The target is an MGMT family protein from Corynebacterium pygosceleis.

Target sequence: MRRLRRASASIPEGMWASYGDVGAAIGTGARAVGTMLATGAGFTGAHRILRADGTVSEGFRWADDGDDRDPRSLLVAEGVVFTGAGRAARICRMEVDELRALISAPSPPG

Starting nanobody, numbered sequentially along the chain: DVQLVESGGGLVQPGGSLRLSCAASESFHNNYMMAWYRQGPGEQRELVAVIVPDDFARYADSVKGRFTISRDNAKNMVYLLMSNLRPEDTAVYYCNRRNKDPWGQGTQVTVSS

The two are predicted to dock like this:
């Protein structure tokens, strides 16, 4: 859980990662990532974790049941480019090694 | 909000090189990606290169292997080194963080065929 919180928070605005990418970066599988996001709280950047094809998961839910913000609208506002068929662009996708590096990096001072 | 000023454009022959600069009014390395975009005549603005906090870089397929994005955090600068330029690279180049306003004036790159 601590590693997932750090991983989701490490995805920069304007970027995204797949459930599988995040899983690989923290040593678990895509399904486990999805379950932890759905059942946990306090995750920053949960909307930046998408299916491998760049679409928002059909099962995506905010931890707060009263939160009905549209993940795709948030991603567009953050600078993620979407291609045809509603897929987040691959140029905005984090790679596993990049995620691992950001998760392991010291927090910036300010 | 961060102000961004692009410079370094010009007229070059095919196969030539240019280095674009983006000066930021404040530090942008804290969990921010920075990106270069371009807009050719009659075209929509397209994302060309991205740099993320640990200096990982990403490129559109059309420029991969020819362009290099980099940054100097001490100077609040982002650069785009363009080599082996082609006529289709002709565009106004912009740096931006969120693909939205405010945009700078951009810097014109013209590759004569």
């Amino acid at each position: 859980m601590r590693r997932l919180r750090r991983a989701s928070a490490s995805i920069p605005e304007g970027m995204w990662a797949s459930y599988g990418d995040v899983g690989a970066a923290i040593g678990t599988g895509a399904r486990a990532v999805g379950t932890m996001l759905a059942t946990g709280a306090g995750f920053t950047g949960a909307h930046r974790i998408l299916r491998a094809d760049g679409t928002v998961s059909e099962g995506f839910r905010w931890a707060d049941d009263g939160d009905d913000r549209d993940p795709r609208s948030l991603l567009v506002a953050e600078g993620v480019v979407f291609t045809g068929a509603g897929r987040a662009a691959r140029i905005c996708r984090m790679e596993v090694d990049e995620l691992r590096a950001l998760i392991s990096a010291p927090s910036p001072p300010g | 909000d961060v102000q961004l000023v692009e410079s370094g454009g010009g007229l070059v022959q095919p196969g030539g090189s240019l280095r674009l600069s983006c000066a930021a009014s404040e530090s942008f390395h804290n969990n921010y990606m920075m990106a270069w975009y371009r807009q050719g005549p009659g075209e929509q603005r397209e994302l060309v290169a991205v740099i993320v906090p640990d200096d990982f870089a990403r490129y559109a397929d059309s420029v991969k292997g020819r362009f290099t994005i980099s940054r100097d955090n001490a100077k609040n600068m982002v650069y785009l080194l363009m080599s082996n330029l082609r006529p289709e690279d002709t565009a106004v180049y912009y740096c931006n963080r969120r693909n939205k306003d405010p945009w700078g004036q951009g810097t014109q790159v013209t590759v004569s065929s």

All structures and binding effects described here are computed, not measured.

The first mutant, V52→N + Y59→F, ranks worse than the starting design, which remains the parent. In CDR2, V52 packs against target M15, while Y59 only grazes target I91. The mutant has no reliable pose. A polar amide may be a poor partner for methionine, but either swap could be responsible.

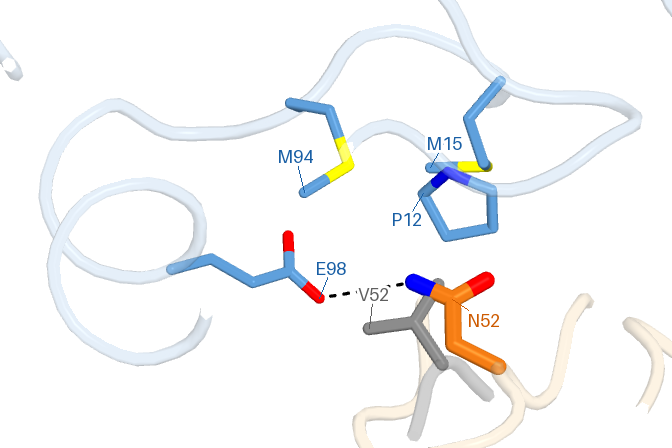
V52→N beside target P12, M15, M94 and E98, with the old side chain gray, the new one orange and target residues blue. Here and below, any dashes link polar atoms that lie close in one sampled model; the discussion ignores those that don't recur across predictions.

D54→H + F56→Y is predicted to be neutral and is not kept. Where D54 only brushes target A101 and L102, histidine packs on L102 and A105. Tyrosine rests against target E98 and A101 just as phenylalanine does, so this helix seems to tolerate either aromatic ring.

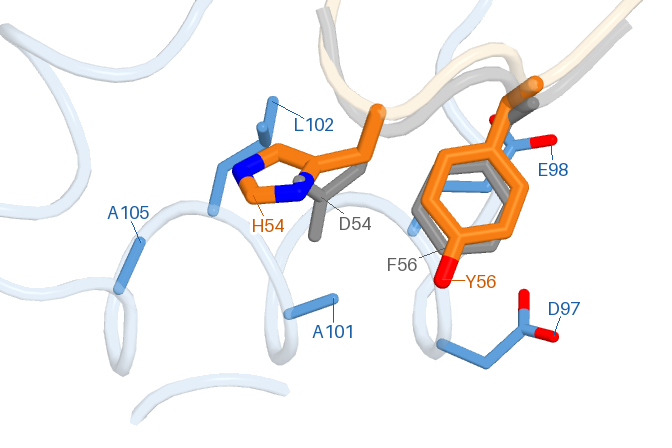
D54→H + F56→Y with target E98, A101, L102 and A105.

With R58→W, predicted binding is far weaker, and the parent stands. R58 in CDR2 packs on target I91, hydrogen-bonds to the backbone of R93 and forms a salt bridge with E98. The mutant cannot be placed confidently. Tryptophan is bulky, rigid and uncharged, which plausibly makes it unfit for this combination of jobs.

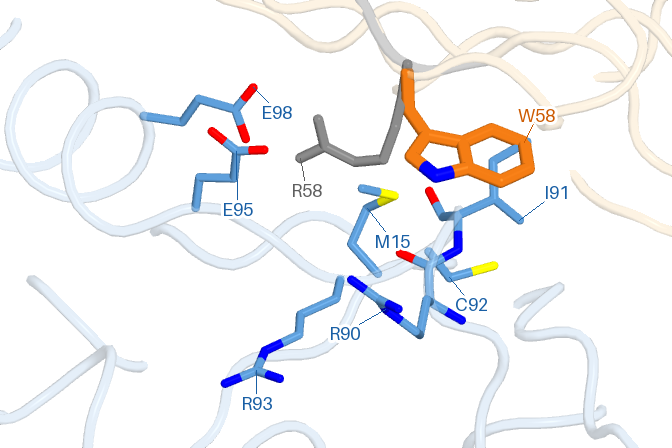
R58→W laid onto the parent's pose, with target I91, R93, E95 and E98.

Computed binding goes down for N31→G + R98→V, which is discarded. N31 in CDR1 has no stable contact, but binder R98 in CDR3 makes a salt bridge with target E13 and packs on E78. No dependable pose emerges. Valine cannot offer those polar residues a partner, although glycine could also loosen CDR1.

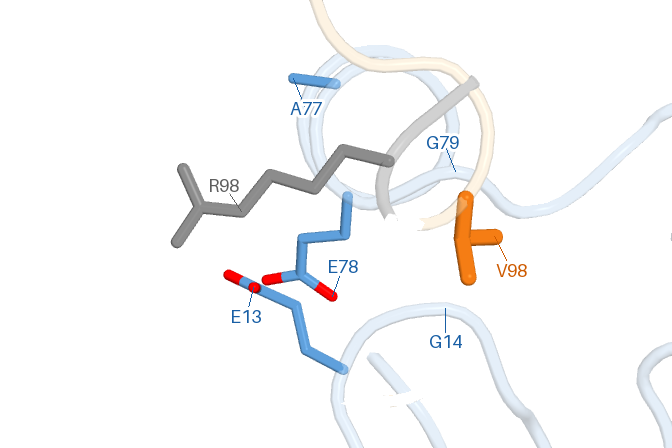
R98→V with target E13, G14, E78 and G79.

N30→Y + K100→M ranks about level with the parent and is not adopted. N30 has no lasting contact, whereas tyrosine reaches target P108 and P109, and binder Y32 now packs on E13. Methionine replaces K100's hydrogen bond to the target A77 backbone with packing on that residue. Gains and losses may cancel.

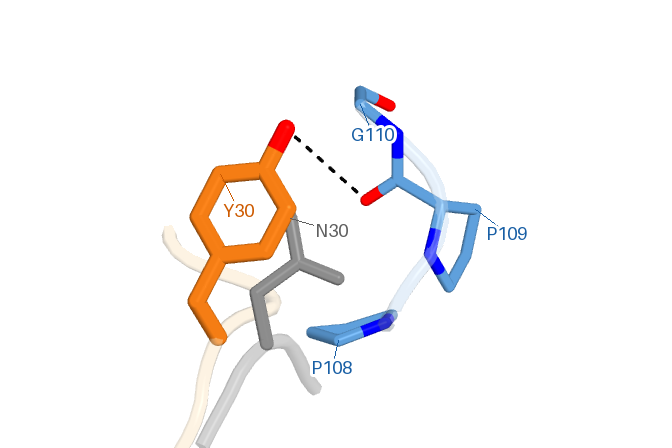
N30→Y with target P108, P109 and G110.

A57→S leaves predicted binding essentially unchanged, so the parent stays. Alanine makes only glancing contact with target E98, and serine has no steady partner. Binder Y32 again settles against target E13, without evident benefit.

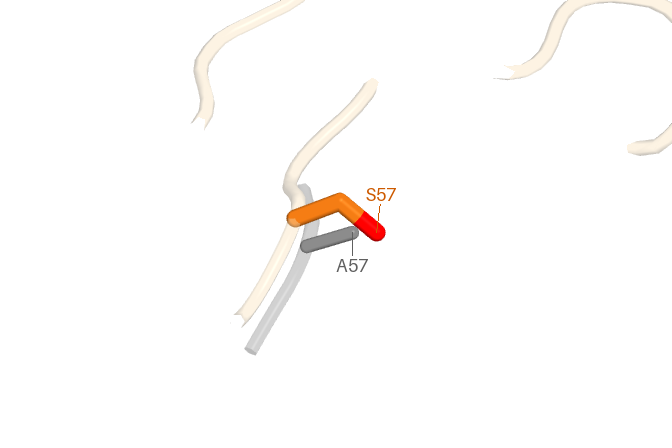
A57→S, with no target residue near enough to be drawn.

The modelled interface deteriorates with N30→K + V50→Y, and the pair is dropped. N30 has no regular partner, while V50 in CDR2 packs on target I91. The mutant's pose is uncertain. A large ring may crowd a spot that suits valine, but the lysine's effect cannot be separated.

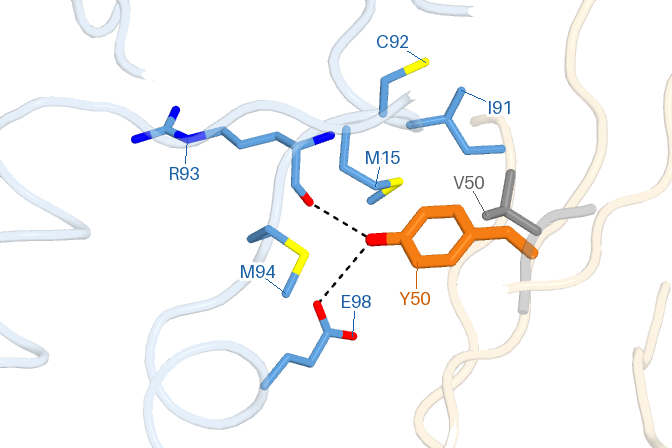
V50→Y with target M15, I91, R93 and M94.

R98→H is predicted to be neutral and is left aside. Histidine gives up the salt bridge to target E13 but packs on E13 and E78 and hydrogen-bonds to the E78 backbone. The salt bridge therefore looks replaceable, at least by other polar contacts.

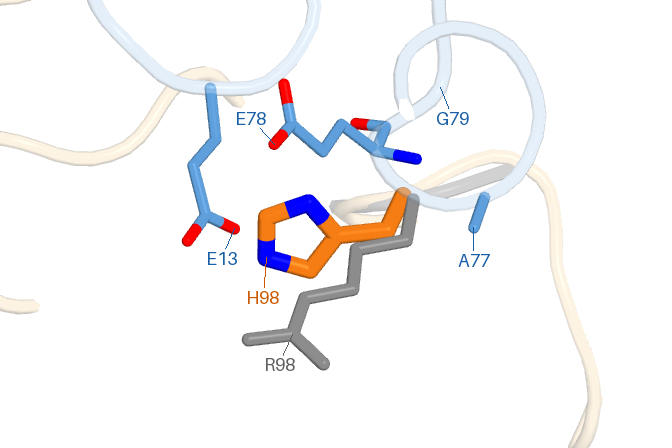
R98→H with target E13, A77, E78 and G79.

For M33→V + N99→T, computed binding barely moves, and the parent is retained. The shorter side chain at CDR1 position 33 packs on target P12 instead of G14 and M15. In CDR3, N99 skims target G79 and V81, and threonine just as lightly skims V76, A77 and G79. Binder R58 picks up target M15 and binder K100 gains a salt bridge with E13, so contacts shift without a net gain.

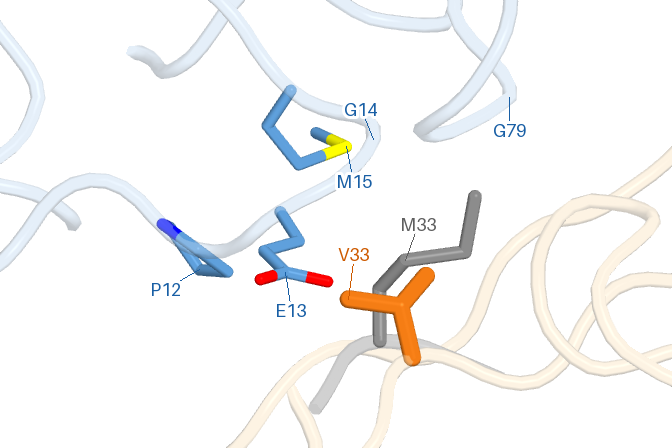
M33→V with target P12, E13, G14 and M15.

N99→W is predicted to be deleterious and is rejected. Asparagine's light contact with target G79 and V81 gives way to a model with no trustworthy pose. Since threonine is tolerated in the previous pair, the likely problem is tryptophan's size.

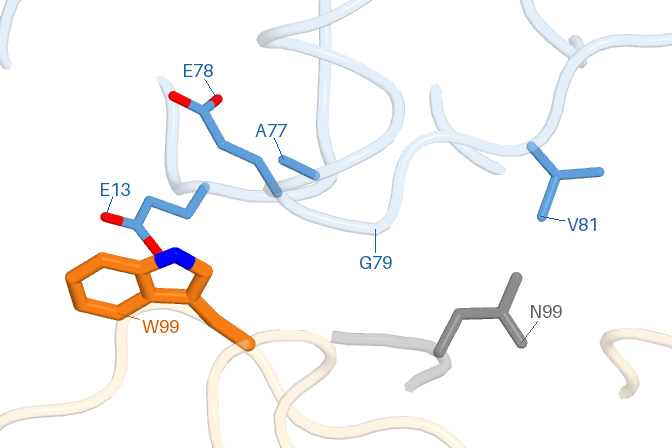
N99→W laid onto the parent's pose, with target A77, E78, G79 and V81.

P53→V + A57→I ranks worse, leaving the parent in place. P53 packs on target P12, and A57 lies at the edge of target E98. The mutant has no well-defined pose. Losing proline's rigidity or adding bulk at 57 could each disturb CDR2.

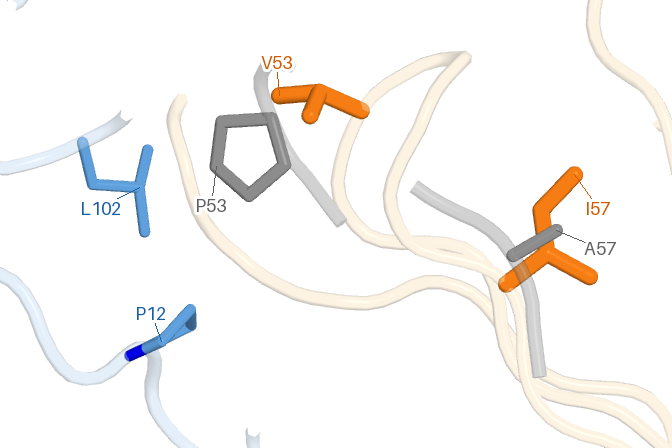
P53→V + A57→I with target P12 and L102.

Predicted binding is stronger with N31→S + V52→I, which becomes the parent. Isoleucine keeps valine's contact with target M15 and extends to M94. Serine lightly touches target P12, where N31 has no steady contact, and binder R97 gains a salt bridge with E13. An extra carbon against the methionines is an appealing explanation, consistent with the poor result of the pair containing V52→N, but neither swap is tested alone.

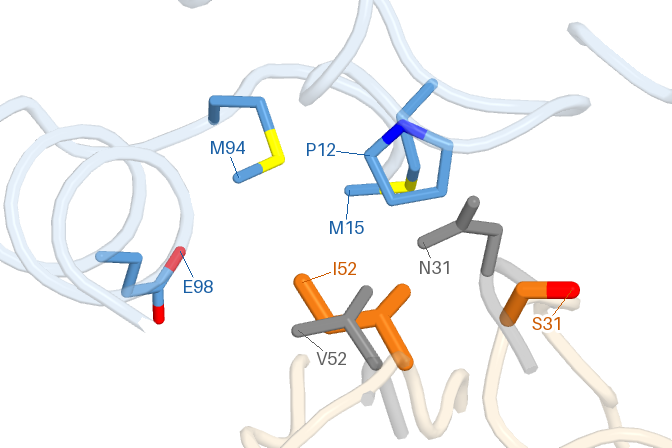
N31→S + V52→I with target P12, M15, M94 and E98.

R58→K is predicted to be beneficial and is carried forward. Lysine preserves the packing on target I91, the hydrogen bond to the R93 backbone and the salt bridge with E98, while exchanging contact with E95 for M15. Set beside the tryptophan result, this suggests that the site favors a flexible, positive side chain, with the slimmer lysine fitting more comfortably.

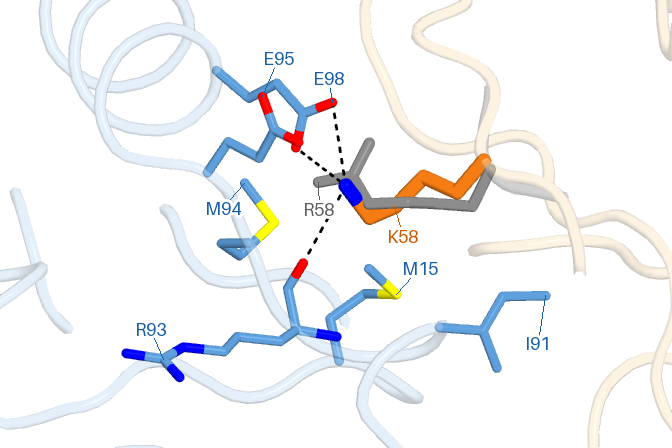
R58→K with target M15, I91, R93, E95 and E98.

The modelled interface improves with M33→V + R98→K, making this mutant the parent. Position 33 moves from target G14 to P12. Binder K98 leaves arginine's partners, E13 and E78, to pack on target G14 and G79 and hydrogen-bond to their backbones, which glycine leaves accessible. Binder K100 takes over the salt bridge with E13. M33→V is also part of an earlier neutral pair, which hints at a role for lysine, but the backgrounds differ and the credit stays shared.

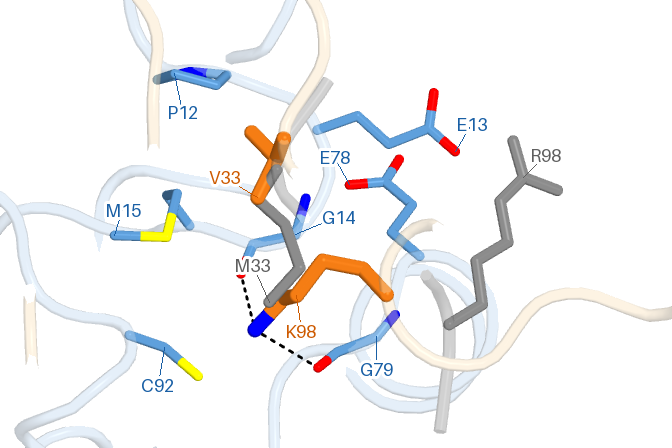
M33→V + R98→K with target P12, E13, G14, E78 and G79.

D55→V ranks far worse and is not kept. Neither side chain has a steady contact with the target, so the contacts do not explain the drop. Aspartate often stabilizes tight turns, and valine might distort the CDR2 loop.

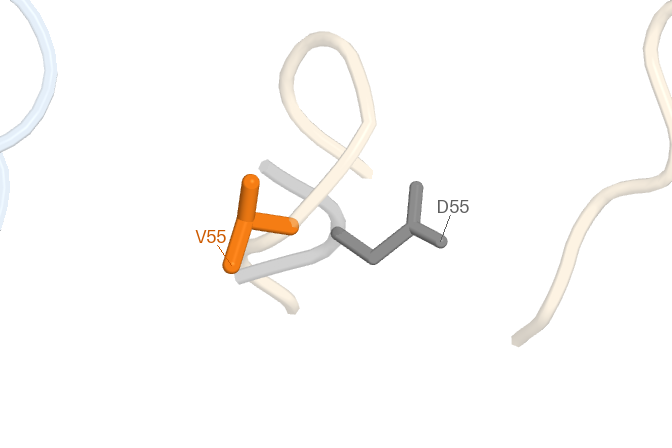
D55→V, with no target residue close enough to appear.

With V33→P + F56→L, computed binding goes down sharply, and the parent holds. Proline still packs on target P12. Leucine keeps target E98 but loses A101, and binder K98 no longer packs on target G79. Poorer coverage of the helix or a backbone strained by proline could each contribute.

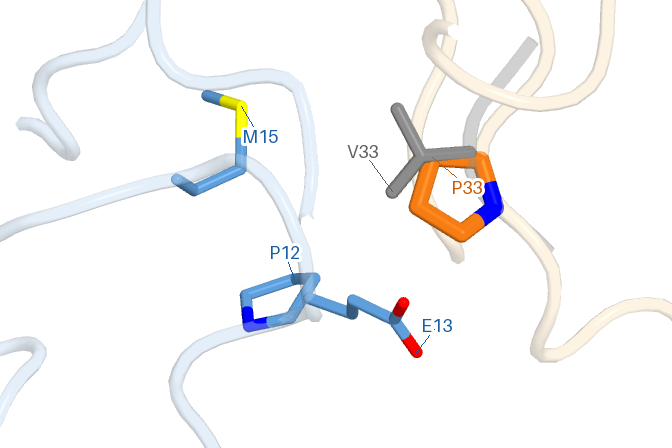
V33→P with target P12, E13 and M15.

The best design overall carries N31→S + M33→V + V52→I + R58→K + R98→K. It ranks far better than the start, and its interface is predicted with confidence.

Final sequence: DVQLVESGGGLVQPGGSLRLSCAASESFHNSYVMAWYRQGPGEQRELVAVIIPDDFAKYADSVKGRFTISRDNAKNMVYLLMSNLRPEDTAVYYCNRKNKDPWGQGTQVTVSS

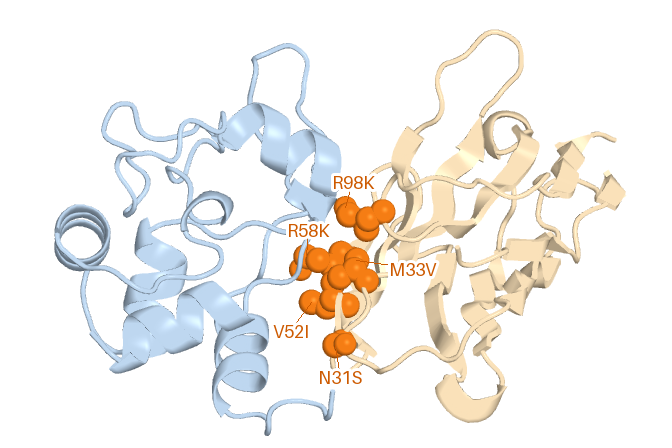
The final complex, with the target pale blue, the binder pale orange and side chains that differ from the start as orange spheres.

The predictions favor a binder that covers this target's hydrophobic surface mostly with modest nonpolar side chains. Binder L47 and V50 meet target I91, I52 meets M15 and M94, and V33 and P53 meet P12. At binder position 56, an aromatic ring appears to suit the helix bearing target E98 and A101.

Around that surface, the models favor flexible, positive side chains. The clearest case is binder K58, which joins packing on target M15 and I91 to a hydrogen bond with the R93 backbone and a salt bridge with E98. In CDR3, K98 supplies hydrogen bonds to the target G14 and G79 backbones, while K100 pairs with E13.

The predictions argue against tryptophan at binder positions 58 and 99, and against valine in place of D55, even though that residue has no steady target contact. More tentatively, because each appears only in a pair, they disfavor proline at 33, tyrosine at 50, asparagine at 52, valine at 53, leucine at 56, isoleucine at 57 and valine at 98. Here the predicted gains come from conservative changes in side-chain size and reach.